# Editing a nanobody against ribosomal protein uL29

Target, large ribosomal subunit protein uL29: MKPDEIRKMTKEERLRRLNELRLELIKLRMQARVGTLTNTARIRNIKRDIARILTIMREEELGISRK

Starting nanobody: QVQLQESGGGLVAAGGSLRLSCAASGNNLRILVAGWYRQAPGKERELVASINRDGDTRYADSVKGRFTISRDNAKNTVYLAMASLKPEDTAVYYCAAFIPNLDDDDDPFALDKLYWGQGTQVTVSS

Co-folded model of the target and the binder:
């Protein structure tokens, strides 16, 4: 997910996407714990996307904007 | 574990200058967003200046033209250069930083933490 795409999203869209990513991360971590996870890179990619969304939300909260 | 340490506060005459520093300690740290806040006695904490990793900044109207936020990514340090200081700038100044740790905890909500320093006192005498 590209930072510019996240910047164009509404707050509600960002929160919805963040919730979806968090739920998927919980599922994948459970699969890893029981040994059924096949795409181990997906966990790191989800963490990166969560961090990107949170970074942009913090920038806007702190008044840093744009492009 | 991430810790922020502010320094550079003190007593200064009106019209003077100070430079505050906020150093983050820990391994493999990346400060993605940081800000300086201040709280005067009896007042609510207010955002003074903020900066992201690309160097984009924002300032409160009350400090524009007098204060400059900057960062040194190699040192994991954020600075606030304060010039033309006024008695109304007297406050405890706090550094806050968003530093997600992708290598830590499995908890998906642990990535939402904003870290705070303990504060440094700035006193501007008339």
């Amino acid at each position: 997910m590209k930072p510019d795409e996240i910047r164009k999203m509404t707050k509600e869209e960002r929160l919805r996407r963040l919730n979806e990513l968090r739920l998927e991360l919980i599922k994948l971590r459970m699969q890893a714990r029981v040994g059924t996870l096949t795409n181990t890179a997906r966990i790191r990619n989800i963490k990166r996307d969560i961090a990107r969304i949170l970074t942009i939300m913090r920038e806007e909260e702190l008044g840093i904007s744009r492009k | 574990q991430v810790q922020l340490q502010e320094s550079g506060g003190g007593l200064v005459a009106a019209g003077g200058s100070l430079r505050l520093s906020c150093a983050a300690s820990g391994n493999n740290l990346r400060i993605l967003v940081a800000g300086w806040y201040r709280q005067a006695p009896g007042k609510e904490r207010e955002l003074v200046a903020s900066i992201n990793r690309d160097g984009d900044t924002r300032y409160a109207d009350s400090v524009k033209g007098r204060f400059t936020i900057s960062r040194d990514n190699a040192k994991n340090t954020v600075y606030l250069a304060m010039a033309s200081l006024k008695p109304e700038d007297t406050a405890v100044y706090y550094c806050a930083a968003f530093i997600p740790n992708l290598d830590d905890d499995d908890d998906p909500f642990a990535l939402d933490k904003l870290y705070w320093g303990q504060g440094t006192q700035v006193t501007v005498s008339s």

The target site spans two helical stretches, L18 to R33 and K47 to L62, and a tail, G63 to K67. It mixes hydrophobic side chains with many positive charges and a few glutamates. Numbering is sequential along each chain, with no antibody scheme, and CDR1 to CDR3 are the nanobody's binding loops.

Nothing here is measured in a lab: structures and outcomes alike are a model's predictions. Each candidate edits the baseline, the best binder so far.

## L111S

What happens when a CDR3 leucine becomes a small, polar serine?

Prediction: The candidate is less likely to bind, by the model. Neither it nor the starting design docks convincingly, so contacts cannot explain why.

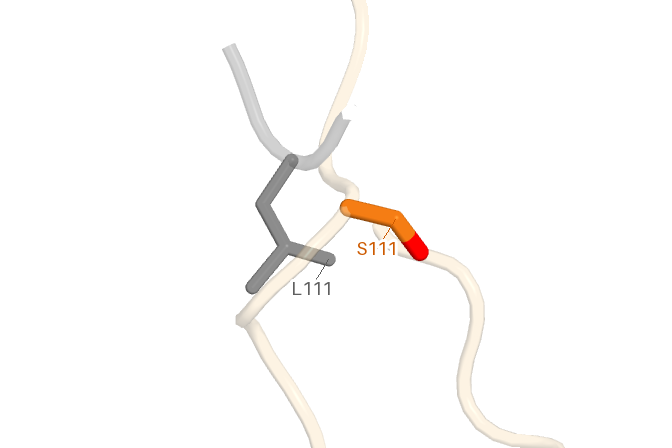
L111S, old binder overlaid on the new pose, with the old side chain gray, the new orange, and no target residue (otherwise blue) close enough to draw. Only one of the repeated predictions is pictured each time, with dashes for its possible hydrogen bonds; some don't hold up in repeat predictions, and the text doesn't count them.

## F109Y

Does adding a hydroxyl to a CDR3 ring matter?

Prediction: The model finds binding more likely, and F109Y enters the baseline. The binder now has a defined pose, though Y109 only grazes target R22. A more polar ring may suit that charged neighbour, but so light a contact explains little.

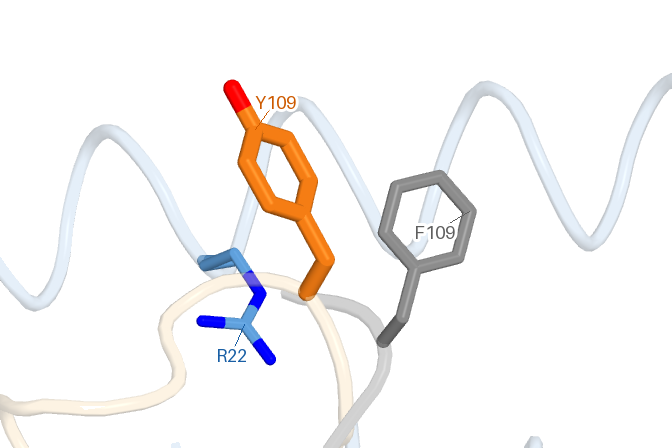
F109Y near target R22, old binder overlaid on the new pose.

## D103W and L111F

How does CDR3 take two aromatic replacements?

Prediction: Binding becomes far less likely, by the model, and no reliable pose remains. In the baseline, D103 forms salt bridges with target R29 and K47, while L111 nestles against target L18, R22, I50 and L54. Lost charge, added bulk or both could be responsible.

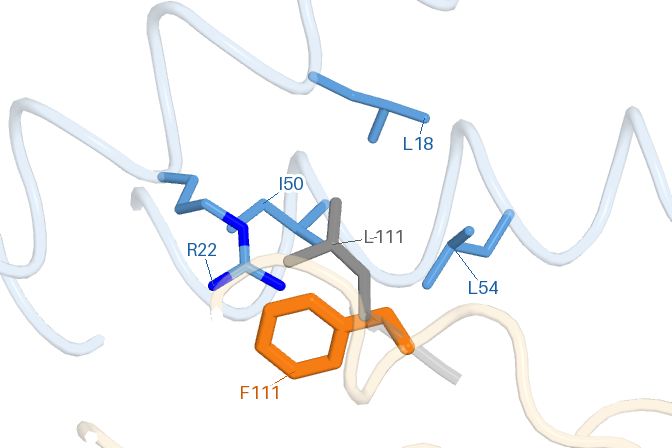
L111F overlaid on the baseline pose, with target L18, R22, I50 and L54.

## L111S with Y109 present

What does serine at 111 do in this baseline?

Prediction: The model makes this candidate far less likely to bind and cannot place it reliably. Serine is probably too small and polar to replace leucine against the hydrophobic patch of target L18, I50 and L54.

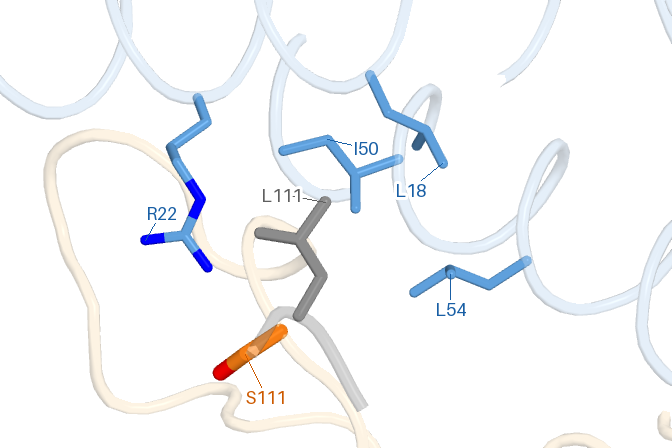
L111S overlaid on the baseline pose, with target L18, R22, I50 and L54.

## D56E

What if a CDR2 acid grows by one carbon?

Prediction: Modelled binding is far less likely. D56 forms a salt bridge with target R66, whereas E56 leaves the binder's placement uncertain. The charge is unchanged, and the contacts do not explain so large an effect.

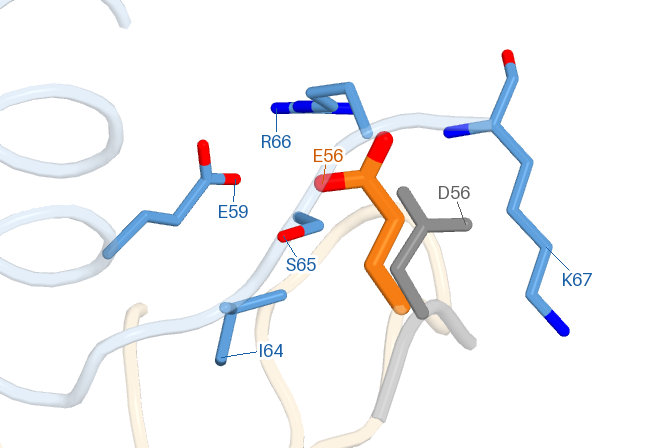
D56E overlaid on the baseline pose, with target E59 and I64 to K67.

## D56Y

And if that acid becomes a tyrosine?

Prediction: The candidate is about as likely to bind, by the model, so the baseline stays. Y56 rests against target R66 without the salt bridge, and binder L47 loses contact with target L62. Neither negative charge nor small size seems essential at 56.

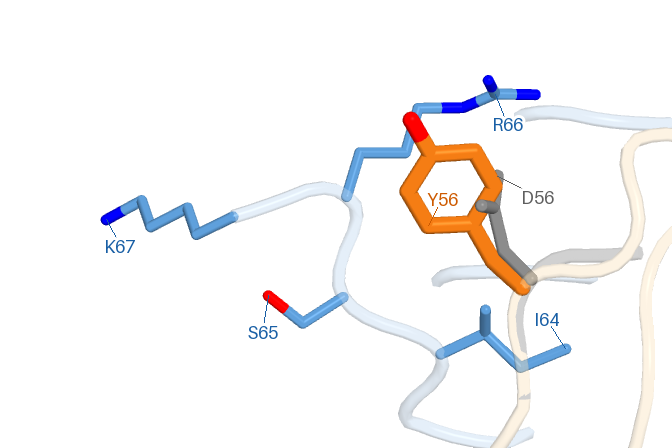
D56Y beside target I64, S65, R66 and K67.

## F98Y

What does a hydroxyl do on another CDR3 phenylalanine?

Prediction: By the model, binding is more likely, and F98Y is carried forward. The ring stays against target R58 and trades contact with target L62 for a hydrogen bond to target E61. That bond, which phenylalanine's side chain cannot make, plausibly explains the gain. Binder Y109 also settles against target I26.

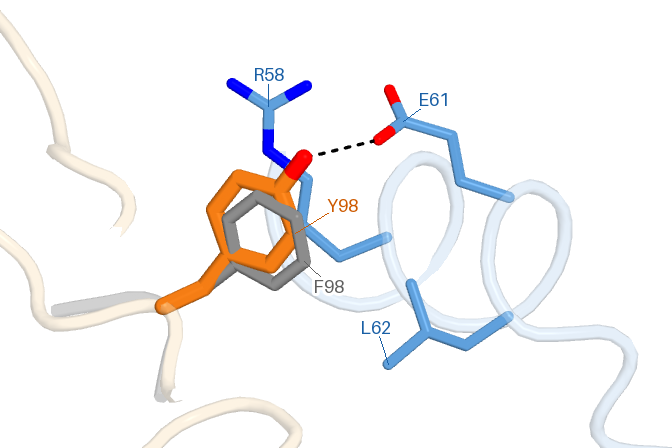
F98Y with target R58, E61 and L62.

## D103N

How does a neutral amide compare with this CDR3 acid?

Prediction: The candidate is less likely to bind in the model. The salt bridges to target R29 and K47 disappear, and N103 finds no lasting partner. Binder Y109 also loses target I26, and L111 loses target L54. Because asparagine roughly preserves the shape, charge appears to be what matters.

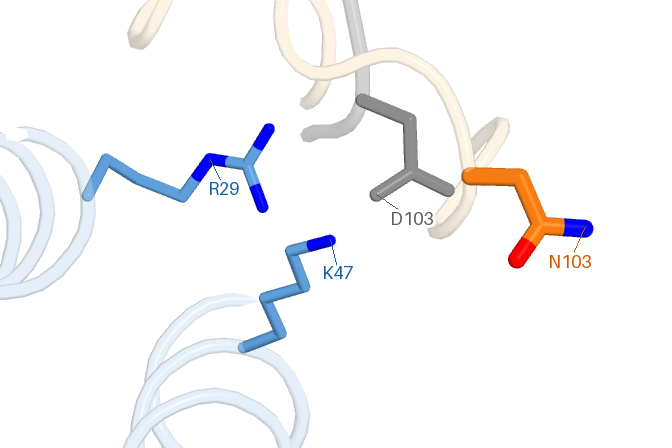
D103N with target R29 and K47.

## L111F and D112H

What follows when neighbouring CDR3 residues both acquire rings?

Prediction: The model rates binding far less likely and gives no dependable pose. The baseline has L111 in the hydrophobic patch and D112 against target L54, paired with target R58. Phenylalanine may fit poorly and histidine removes the negative charge, but their effects cannot be separated here.

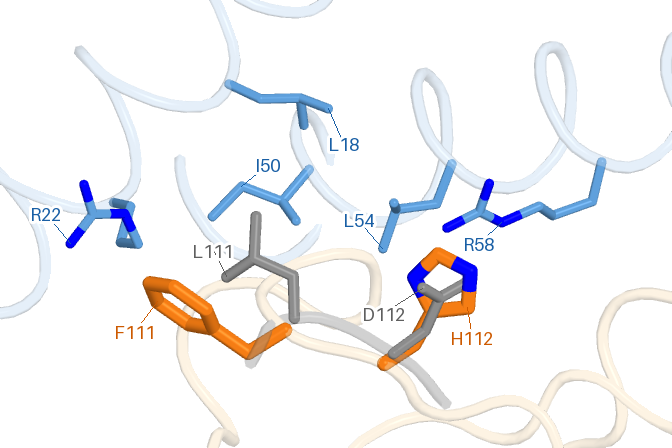
L111F and D112H overlaid on the baseline pose, with target L18, R22, I50, L54 and R58.

## N52G and L102W

What if CDR2 loses a side chain while CDR3 gains a larger one?

Prediction: This pair is more likely to bind, by the model, and joins the baseline. W102 keeps leucine's backbone hydrogen bond to target R29 and its packing against target K47 and I50, and its broader ring also reaches target L25 and A51. G52 gives up asparagine's hydrogen bond to target E59 and only brushes E59 and I64.

Elsewhere, binder R53 gains a backbone hydrogen bond to target E59, while binder L32 and V33 meet target A51 and T55, respectively. Binder V33, L47 and S50 lose interactions with target L62. Wider packing or a resettled CDR2 could help, and neither edit is tested alone.

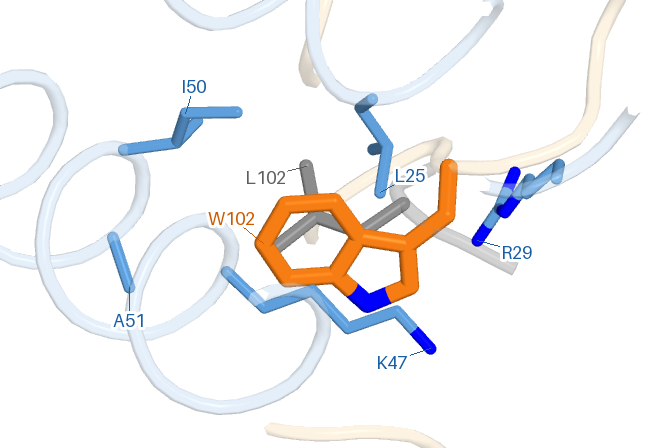
L102W with target L25, R29, K47, I50 and A51.

## R30I and A110G

Do edits at the margins of the interface register?

Prediction: Binding is more likely in the model, and both edits are kept. R30 in CDR1 skims target A51, whereas I30 makes no lasting contact, nor does either residue at 110 in CDR3. Binder S50 regains its hydrogen bond to the backbone of target L62, and binder R53 meets target T55. The benefit may be indirect, through loop flexibility or less positive charge near a basic target.

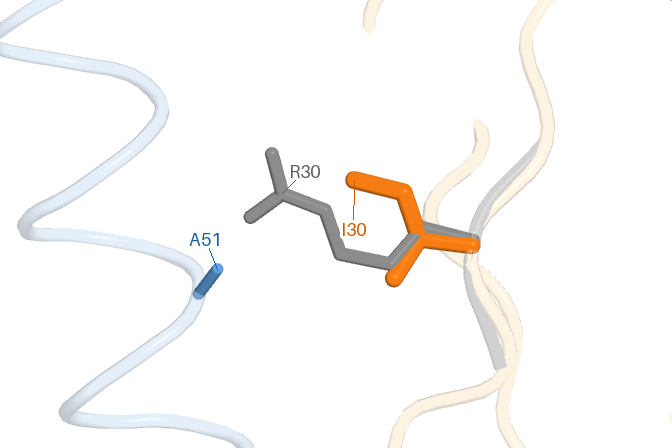
R30I near target A51.

## L32Y and L111V

What if one leucine grows and another shrinks?

Prediction: The candidate is far less likely to bind, by the model, and its pose is unresolved. In the baseline, L32 of CDR1 lies against target A51 and L54, and L111 against target L18, R22 and I50. Tyrosine might crowd the helix, valine might fall short, or both.

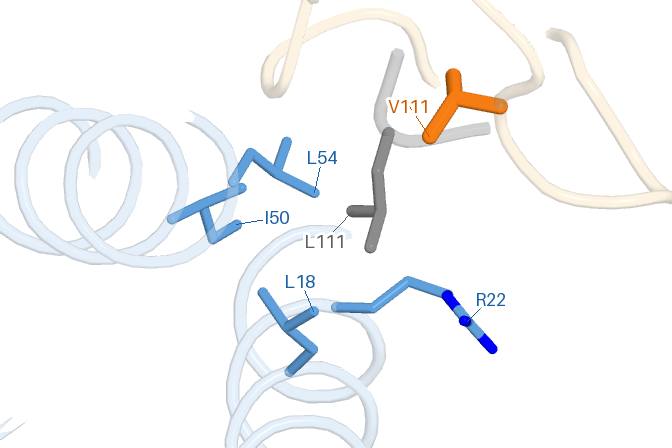
L111V overlaid on the baseline pose, with target L18, R22, I50 and L54.

## T57S and D103W

How does tryptophan at 103 fare alongside a trimmed CDR2 threonine?

Prediction: The model judges binding far less likely. Binder residue 57 hardly reaches target I64 either way. W103 loses the salt bridge to target K47 and merely brushes target R29, while binder R53 leaves target T55. The earlier D103N result points toward lost charge, though T57S may contribute.

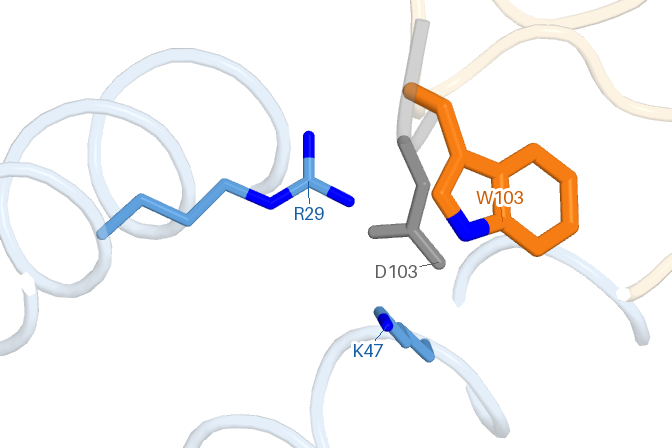
D103W with target R29 and K47.

## S50L

What does a leucine in CDR2 do beside hydrophobic target residues?

Prediction: It makes modelled binding less likely. L50 still touches target L62 and I64 but cannot make serine's hydrogen bond to the L62 backbone. Other contacts shift: binder V33 loses target T55 and E59, while binder R58 and D107 gain hydrogen bonds to target L62 and R22, respectively. These gains apparently do not compensate.

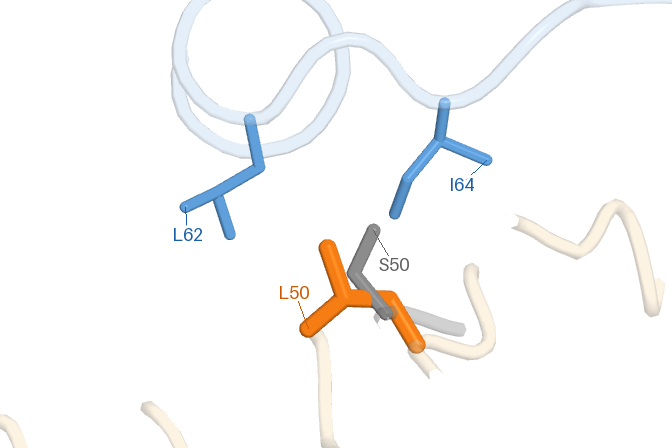
S50L with target L62 and I64.

## D112S

How does serine compare with aspartate at this CDR3 position?

Prediction: By the model, the candidate is far less likely to bind, with no trustworthy pose. D112 lies against target L54 and forms a salt bridge with target R58. This lone edit suggests that its charge, its reach or both help anchor the loop.

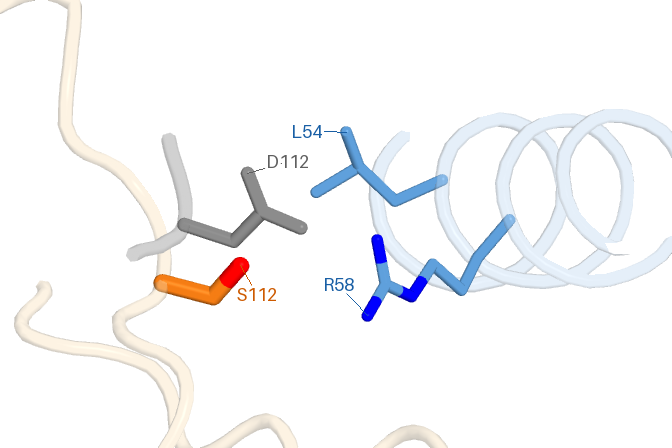
D112S overlaid on the baseline pose, with target L54 and R58.

## I51L and D56E

What comes of two conservative edits in CDR2?

Prediction: Binding is far less likely, according to the model. Binder residue 51 only grazes target I64, before and after. D56 now just skims the target's tail, whereas E56 lies against target I64 and forms a salt bridge with R66. These added contacts do not explain the drop, though it echoes D56E alone.

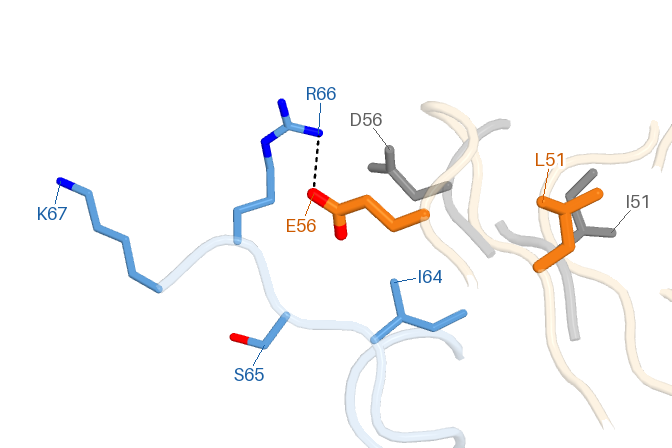
I51L and D56E with target I64, S65, R66 and K67.

## W102D and P108F

What if CDR3 gains an acid and swaps a proline for phenylalanine?

Prediction: The model finds this candidate far less likely to bind. D102 trades tryptophan's packing for salt bridges with target K47 and R29, but binder D103 and D105 lose theirs to those same residues, suggesting competition. Position 108 shifts its faint contact from target I26 and R29 to R22, and L111 loses target L18. Removing proline may also reshape the loop.

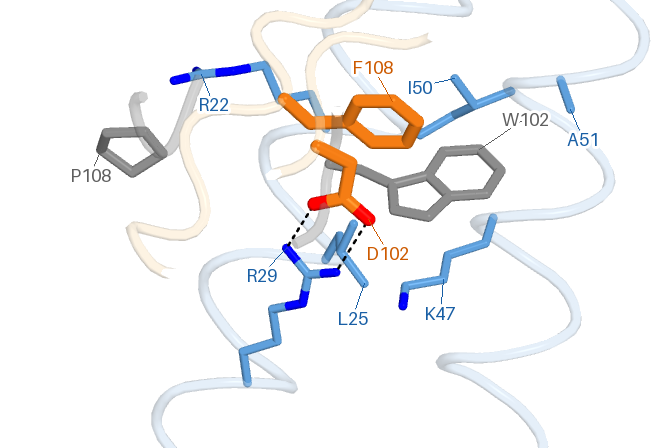
W102D and P108F with target R22, L25, R29, K47, I50 and A51.

## Y98H and W102L

What happens with smaller side chains at two aromatic CDR3 positions?

Prediction: Together they make binding far less likely, by the model. H98 hydrogen-bonds to target R58 in place of E61. L102 keeps the backbone bond to target R29 but loses target A51. Binder V33, S50 and Y109 also lose interactions. Reduced reach at either position could be the cause.

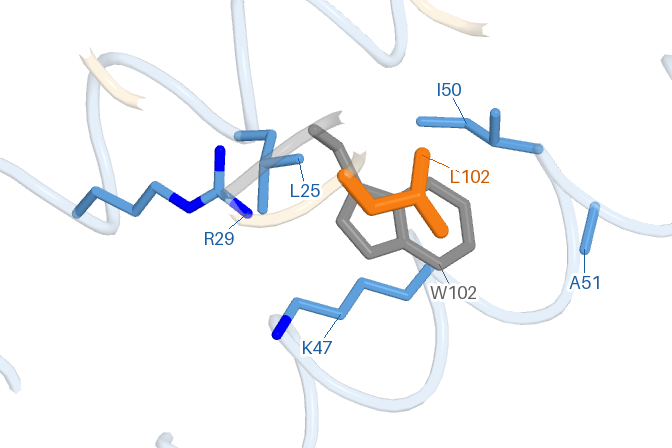
W102L with target L25, R29, K47, I50 and A51.

## The final design

The best design carries R30I, N52G, F98Y, L102W, F109Y and A110G. By the model, it is far more likely to bind than the start, and its interface is predicted with confidence.

Final nanobody: QVQLQESGGGLVAAGGSLRLSCAASGNNLIILVAGWYRQAPGKERELVASIGRDGDTRYADSVKGRFTISRDNAKNTVYLAMASLKPEDTAVYYCAAYIPNWDDDDDPYGLDKLYWGQGTQVTVSS

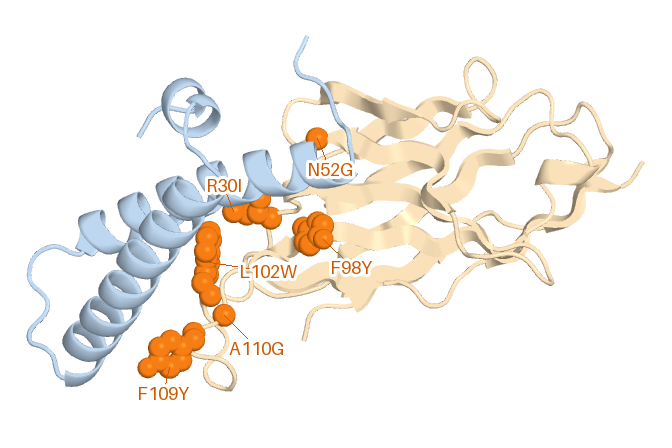
The final complex, with the target pale blue, the binder pale orange and side chains that differ from the start as orange spheres.

## What this target wants from a binder

The predictions favor a CDR3 that combines hydrophobic packing with well-placed acids. Leucine at 111 fits target L18, R22 and I50, while tryptophan at 102, adopted together with G52, covers target K47, I50 and A51. Aspartates at 103 and 112 pair with target K47 and R58, respectively, and binder D105, never edited, pairs with target R29 and R33. Tyrosine is favored at 98, bonding to target E61, and at 109, against target R22 and I26.

Outside CDR3, binder L32 and V33 supply hydrophobic contact along the target helix from A51 to L62, and a small hydrogen-bond donor at binder 50 suits the backbone of target L62.

The predictions disfavor removing the acids at 103 or 112, serine at 111, leucine at 50 and glutamate at 56. Phenylalanine or valine at 111 and smaller residues at 102 also fare poorly, though only in combination with other edits were they tried.